Designing a minibinder for 6,7-dimethyl-8-ribityllumazine synthase

The target is 6,7-dimethyl-8-ribityllumazine synthase from Alphaproteobacteria.

Target sequence: MSKRVLIVEARFYADIADMMFDAAADVLKKSAIQFDRISLPGSFELAPAIAMAAQTGKYDGYLALGCVIKGETNHFELVCNEAARAIQNLSVERQLPIGFGLITAYNDEQAWARARVDGENYGGRAAAACLRMMELKAGFQAPSAKLKVSN

Starting binder sequence: GRSLAELLERALREMFGLGVEELRRADDETARRAASYALMFLRILRRRGEIEDYPPHDGDVETARIALDRAAEAVERERRR

A model of the two together, with the target as the first chain:
């Protein structure tokens, strides 16, 4: 049976969002994983969207993508921290396989370095993490499945 | 190190197998996808004061092609320096 991932993306920086989505989708396609895409205005919406979607039982994993570039107010940093906390809480408390790709950067150049596929490739790395967490969960739940450990 | 133009070209070749000049002539879907790379590049140039304006990120293919054209012009300009 085909596995399905939900990609939720914050589109405040639409150019970065599309770069990260393209990289993530490429990883999922190469692994023959199906996916749906939901676009959201900001990083605060990532965790609630996953929480609502998880109740449907339609998805085997989740991929949260976002980008936050620091402004001159510390409200921006507080938003990032709370969004990350909420995603981590979902992963642990609801045992959801989630790949988390939130770029936090001090300027556009850093954001681009983290988004680029030939750079840190946060989108592709988050997709790979999502796939690994899905494999891990399935391995613990299937008596015949072999659990693989990787570095 | 690598210039901003060189970083753009490497990213485009890694993702699409094509450089910015070739992507200007790509099909609509490829151009639309590549536009996000061009737009990020142009946004950085604008913040550096090297250009004054750049097209919006609106999903329209004509806007995408303008972004790719502008990025290609900027890459060529950098190569001549």
């Amino acid at each position: 049976m085909s596995k399905r991932v939900l990609i939720v993306e914050a589109r405040f920086y639409a150019d970065i969002a599309d770069m990260m989505f393209d990289a993530a989708a490429d990883v999922l396609k190469k692994s023959a994983i199906q996916f749906d895409r939901i676009s959201l205005p900001g990083s605060f919406e990532l965790a609630p969207a996953i929480a609502m979607a998880a109740q449907t039982g339609k998805y085997d994993g989740y991929l949260a993508l976002g980008c936050v570039i620091k402004g001159e107010t510390n409200h921006f940093e507080l938003v990032c921290n709370e969004a990350a906390r909420a995603i981590q809480n979902l992963s642990v408390e609801r045992q959801l396989p989630i790949g988390f790709g939130l770029i936090t950067a001090y300027n556009d150049e850093q954001a681009w370095a983290r988004a680029r596929v030939d750079g840190e490739n946060y989108g592709g790395r988050a997709a790979a993490a999502c796939l690994r967490m899905m494999e891990l969960k399935a391995g613990f739940q299937a008596p015949s499945a072999k659990l693989k450990v990787s570095n | 190190g690598r210039s901003l133009a060189e970083l753009l070209e490497r990213a485009l070749r890694e993702m699409f197998g094509l450089g910015v000049e070739e992507l200007r002539r790509a099909d609509d879907e490829t151009a639309r996808r590549a536009a996000s790379y061009a737009l990020m590049f142009l946004r950085i140039l604008r913040r550096r004061g090297e250009i004054e304006d750049y097209p919006p990120h609106d999903g329209d293919v004509e806007t995408a092609r303008i972004a790719l054209d502008r990025a290609a012009e900027a890459v060529e300009r950098e190569r001549r320096r």

All structures and outcomes here are computed predictions, judged at the binding interface rather than measured.

Is the binder's Y37L variant predicted to be affinity-enhancing, affinity-reducing or neutral? Affinity-reducing. In the starting design, our reference until a variant improves on it, Y37 on helix 3 rests against the target's M19. With leucine there, the binder cannot be placed reliably on the target. Leucine is hydrophobic too, so this site probably asks for more than a greasy side chain.

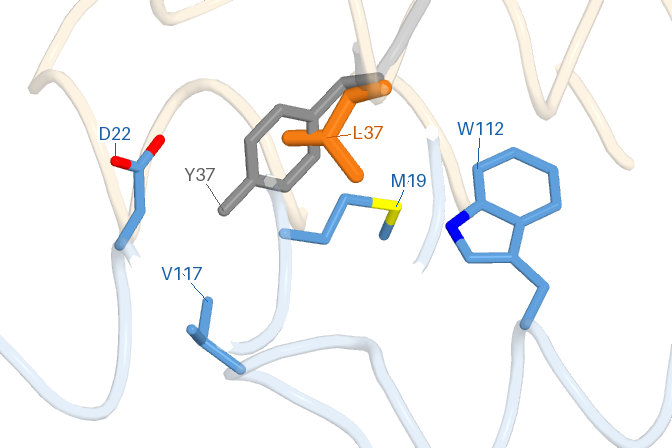
Y37L laid onto the reference pose, with the old side chain gray, the new one orange and target residues M19, D22, W112 and V117 blue. Here and below, any dashes link polar atoms that lie close in one sampled model; some don't hold up in repeat predictions, and the text doesn't count them.

What does R43W do to the modelled strength of the complex? It weakens it greatly. The binder's R43, on helix 3, forms salt bridges with the target's D15 and D108, whereas the variant has no dependable bound arrangement. A bulky, uncharged ring is likely a poor substitute for a positive charge between carboxylates.

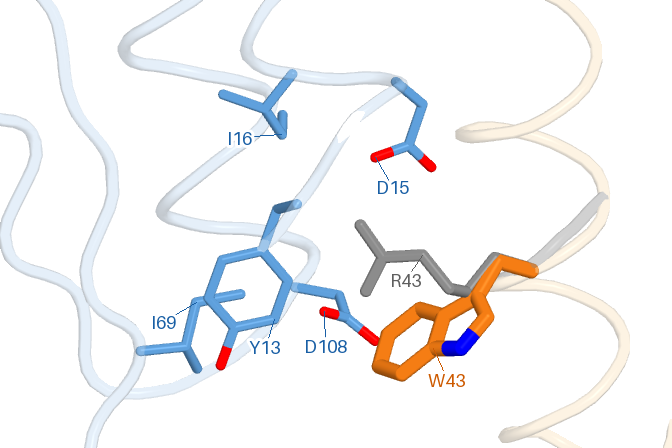
R43W laid onto the reference pose, with target residues Y13, D15, I16, I69 and D108.

For H57Y, in which direction, if any, does predicted binding move? Upward: it improves. In a binder loop, H57 touches the target's A14 and D15 and hydrogen-bonds to D18. Tyrosine keeps all this and also lies against D18, so its larger ring may cover the patch better. Elsewhere, the binder's R32, S36 and L39 gain contacts with the target's D22, M19 and D15 respectively, while helix 1 loses contacts with target residues R116 to D118. This variant becomes the reference.

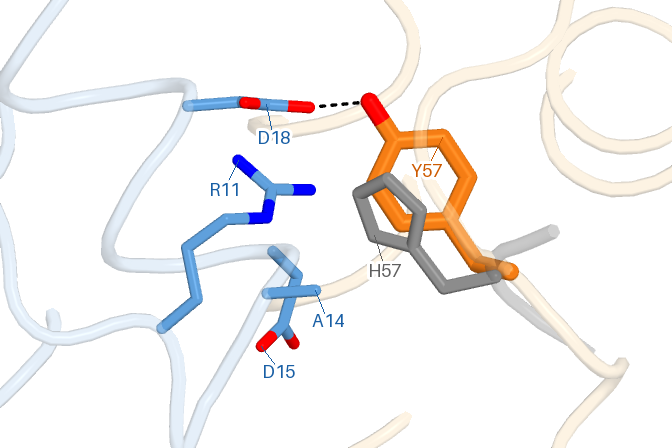
H57Y with target residues R11, A14, D15 and D18.

Would you expect L39R to loosen the binder's hold? No, the predicted hold is about the same. On helix 3, arginine preserves leucine's contact with the target's D15 and adds a salt bridge to it, and helix 1 regains some contacts. However, the binder's R32 and R33 lose bridges to the target's D22 and D26 respectively, so gains and losses may cancel. The reference keeps L39.

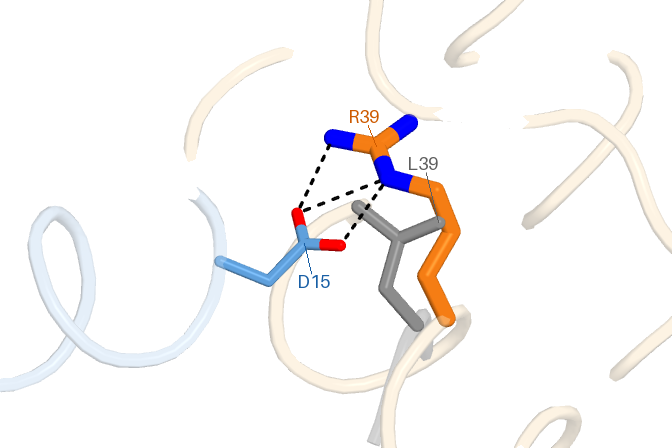
L39R with target residue D15.

Would you classify R32E as enhancing, reducing or neutral for predicted affinity? Strongly reducing. The binder's R32, on helix 3, pairs with the target's D22, and no convincing complex emerges once its charge is reversed. Repulsion between glutamate and this acidic surface is the likely cause.

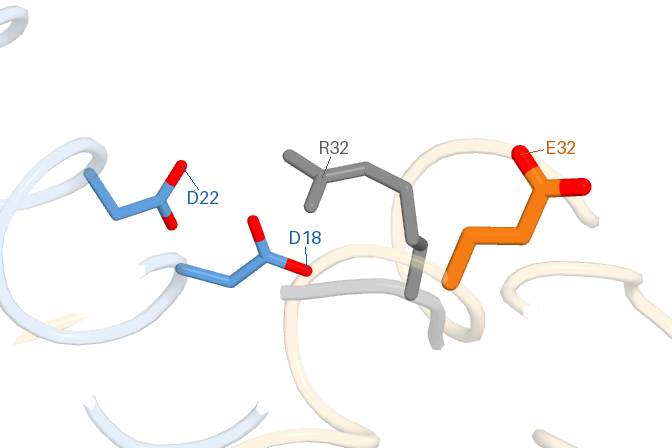
R32E with target residues D18 and D22.

What does Y37I do to the computed strength of the complex? It weakens it sharply. The binder's Y37 now lies against both M19 and R116 of the target, while isoleucine leaves the binding position uncertain. Like leucine, it lacks tyrosine's reach, ring and hydroxyl, any of which could matter.

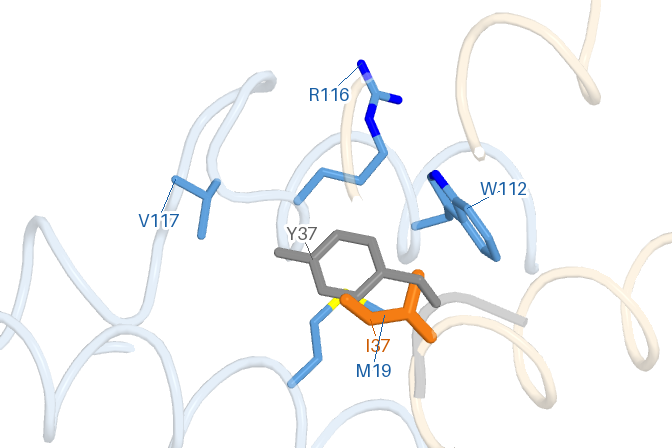
Y37I with target residues M19, W112, R116 and V117.

Which way, if at all, does E14H shift predicted binding? Downward: it deteriorates. On binder helix 1, E14 sits near the similarly charged D118 of the target. Histidine removes that apparent mismatch and touches the target's V117 and D118, so the local contacts do not explain the decline. The loss of the bridge between binder R32 and target D22 may contribute.

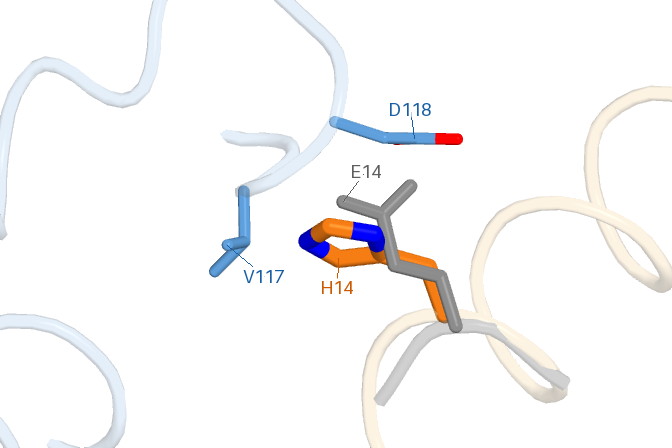
E14H with target residues V117 and D118.

Would you expect R33H to loosen the hold on the target? Yes, the modelled hold loosens a great deal. The binder's R33, on helix 3, lies along the target's D22 and forms salt bridges with D22 and D26. The variant yields no trustworthy placement. Histidine, shorter and mostly uncharged, probably cannot span these acids.

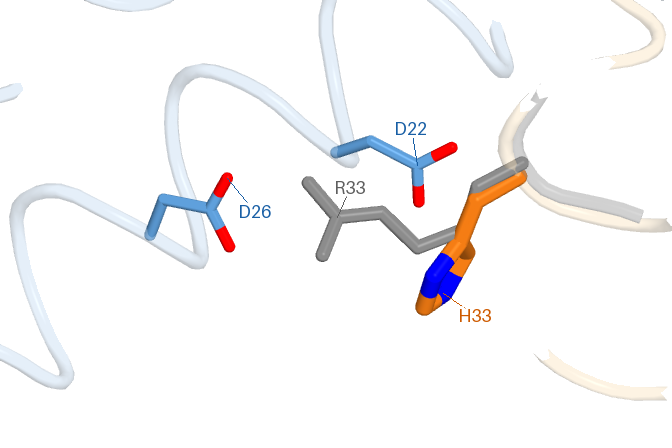
R33H laid onto the reference pose, with target residues D22 and D26.

Is L12F predicted to enhance affinity, reduce it or leave it alone? To enhance it. Neither leucine nor phenylalanine at this helix 1 position keeps steady contact with the target, so the contacts offer no explanation. The larger side chain might improve packing within the binder, but that is conjecture. L12F joins H57Y in the reference.

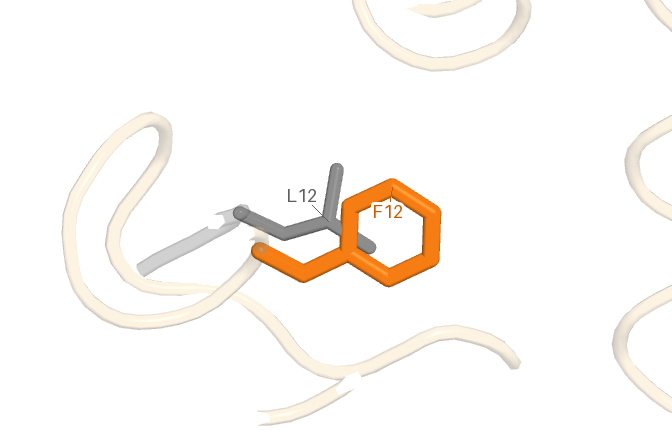
L12F, with no target residue close enough to be drawn.

What effect does S36A have on the predicted strength of the complex? It strengthens it. Serine and alanine at this helix 3 position both touch the target's M19. Alanine favors helices and has no hydroxyl to bury, which may suit a place beside methionine. The only new neighboring pair, binder E29 and target D22, is like-charged and unlikely to help. S36A is carried into the reference.

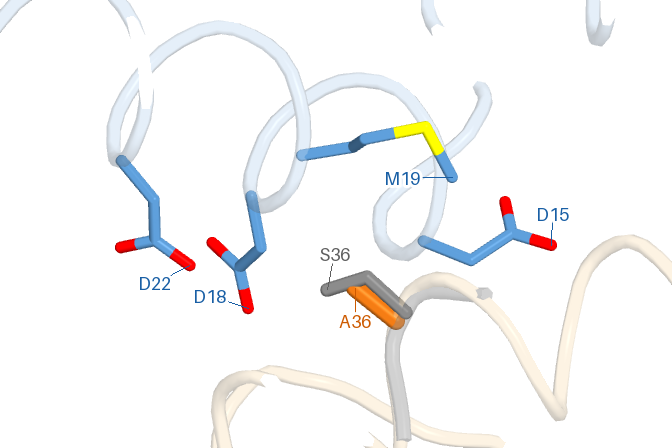
S36A with target residues D15, D18, M19 and D22.

For L7E, what is the direction of any change in computed binding? There is no clear change. On binder helix 1, L7 only grazes the target's W112, R116 and D118. Glutamate settles against W112 and makes a salt bridge and a backbone hydrogen bond with R116. These gains may be offset by the cost of stripping water from a charge, or by the binder's R10 now approaching the target's positive R116. The swap is not kept.

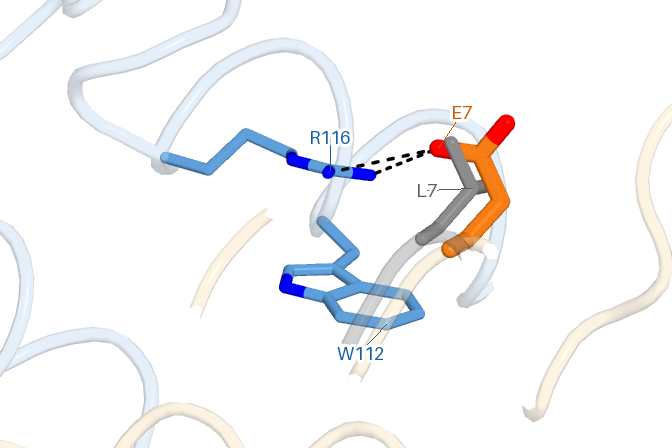
L7E with target residues W112 and R116.

Would you expect L8A to loosen the binder's grip? Yes, the predicted grip is much looser. The binder's L8, on helix 1, sits against the target's W112. Alanine still touches that ring, but the binder's L4 no longer does. Salt bridges from binder R32 to target D18 and from binder D58 to target R11 also vanish, and new contacts elsewhere do not compensate. The smaller side chain probably underfills the site and lets the binder shift.

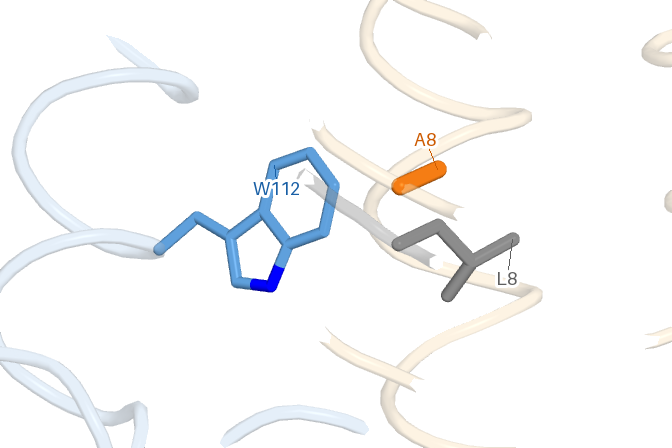
L8A with target residue W112.

Does R47L count as enhancing, reducing or neutral for modelled affinity? Reducing, by a wide margin. The binder's R47, on helix 3, forms a salt bridge with the target's D108, and the leucine variant cannot be positioned with confidence. Charge pairing here appears important even though the binder's R43 engages the same aspartate.

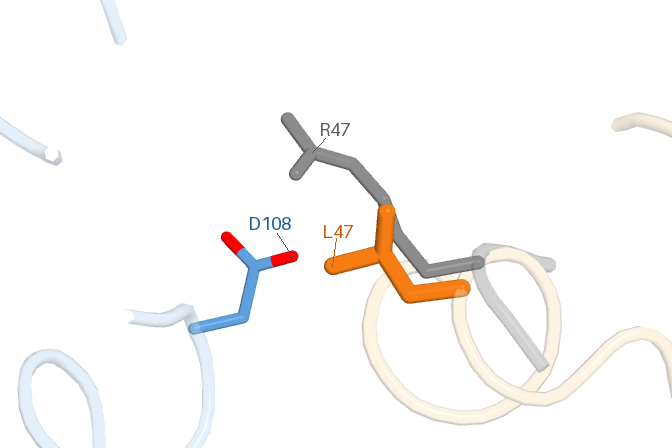
R47L laid onto the reference pose, with target residue D108.

What does A11I do to the expected strength of the complex? It weakens it severely. The binder's A11, on helix 1, just brushes the target's D118, and isoleucine leaves no well-defined binding arrangement. Light contact need not mean spare room: a branched side chain may crowd its neighbors or strain the helix.

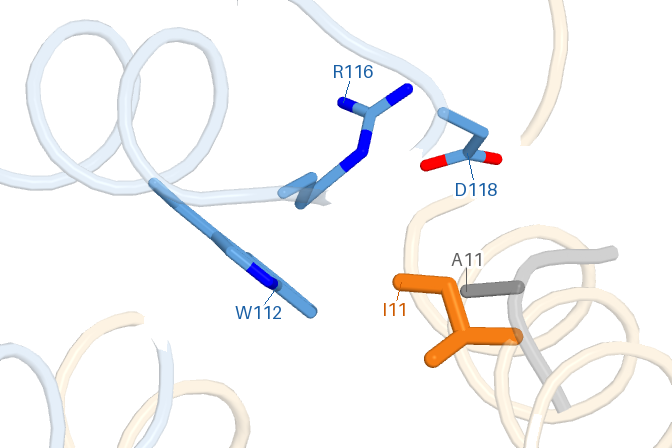
A11I with target residues W112, R116 and D118.

In which direction, if any, does Y37F move predicted binding? Steeply downward. In the current reference, the binder's Y37 contacts the target's M19 and R116 and hydrogen-bonds to the backbone of V117. Phenylalanine removes only the hydroxyl, yet no reliable complex results. Together with the leucine and isoleucine variants, this suggests that the site needs a hydrogen-bonding group held at the end of a ring.

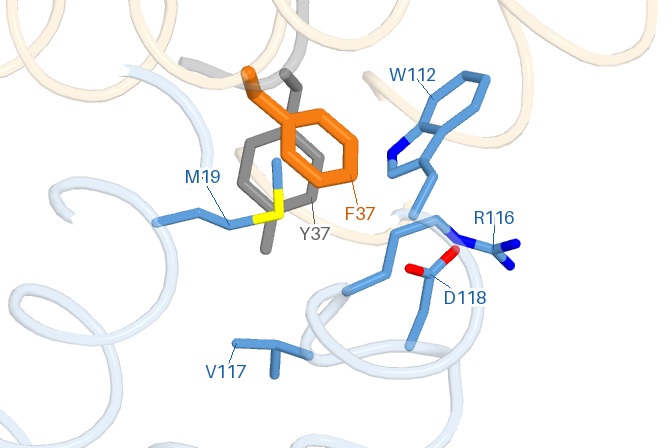
Y37F laid onto the reference pose, with target residues M19, W112, R116, V117 and D118.

Would you expect L8I to loosen the hold? Yes, the computed hold becomes far weaker. Isoleucine still meets the target's W112, but the binder's M40 loses touch with the target's D108, while binder A36 and R47 pick up target D15 and E72 respectively. Since isoleucine matches leucine in size, this swap and L8A suggest that both shape and bulk matter.

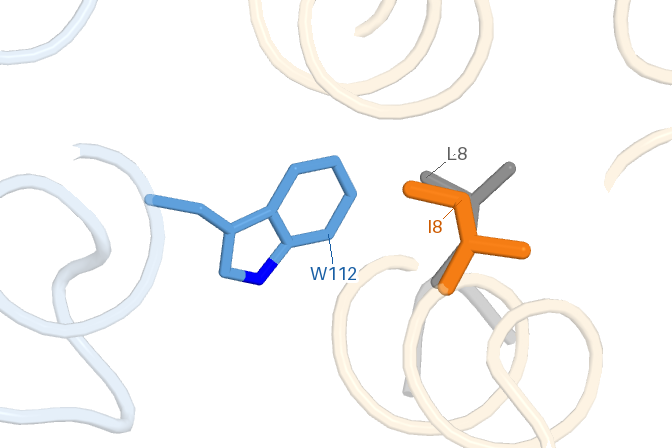
L8I with target residue W112.

Is A11V affinity-enhancing, affinity-reducing or neutral in the prediction? Strongly affinity-reducing. Where alanine skims the target's D118, valine skims R116 as well. The binder's R32 loses its bridge to the target's D18, although binder E29 also moves away from target D22. These modest changes hardly explain so large a drop, but as with isoleucine, branching close to the backbone seems poorly tolerated.

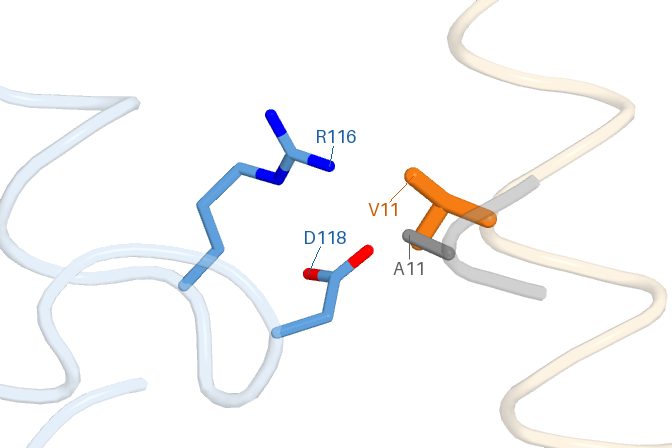
A11V with target residues R116 and D118.

What does R33Y do to the predicted strength of the complex? It weakens it greatly. Tyrosine cannot reproduce the salt bridges from the binder's R33 to the target's D22 and D26, and the variant's placement is unresolved. Since histidine fares similarly, the site probably needs a positive charge on a long, flexible side chain.

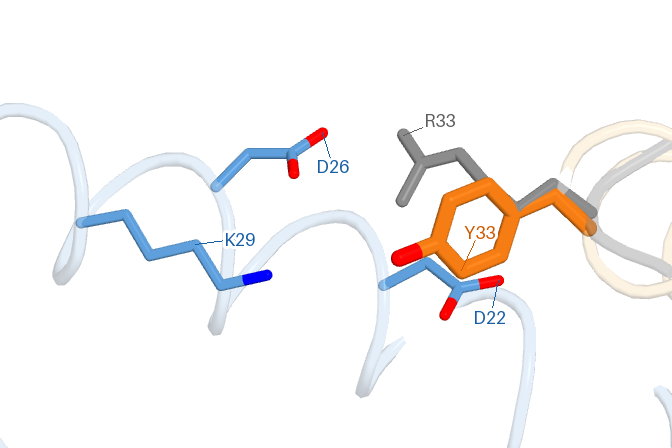
R33Y laid onto the reference pose, with target residues D22, D26 and K29.

The best design overall carries H57Y, L12F and S36A. It is predicted to bind far better than the starting design, with a confidently modelled interface.

Final binder sequence: GRSLAELLERAFREMFGLGVEELRRADDETARRAAAYALMFLRILRRRGEIEDYPPYDGDVETARIALDRAAEAVERERRR

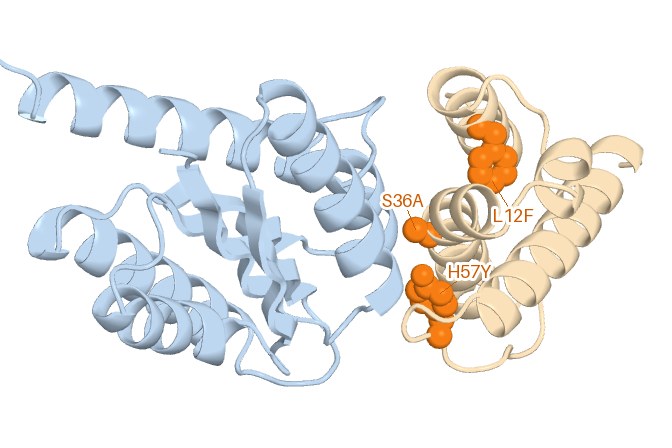
The final complex, with the target pale blue, the binder pale orange and the side chains changed by L12F, S36A and H57Y as orange spheres.

The predictions favor a binder that meets this target's acidic surface with long, positive side chains along helix 3. Binder R32 pairs with target D18 and D22, R33 with D22 and D26, R43 with D15 and D108, and R47 with D108. Every replacement tried at these positions is very costly, although an extra arginine at binder position 39 brings no clear gain.

They also favor specific shapes in the binder: leucine at 8 against the target's W112, alanine at 36 beside its M19, and tyrosine at 37 reaching its M19, R116 and V117 backbone. Tyrosine is preferred over histidine at loop position 57, covering the target's A14, D15 and D18. Binder position 11 does best as alanine, and 12 as phenylalanine, perhaps indirectly. The binder's L4, M40 and I44 also contact the target's W112, and binder R48 and D58 bridge to target E109 and R11 respectively, but their preferences are untested.

The predictions argue against removing or reversing the charges at binder positions 32, 33, 43 and 47, dropping the hydroxyl at 37, shrinking or reshaping the leucine at 8, placing valine or isoleucine at 11, and putting histidine at 14. They favor judging each swap across the whole interface, since added local contacts can leave predicted binding unchanged or worse.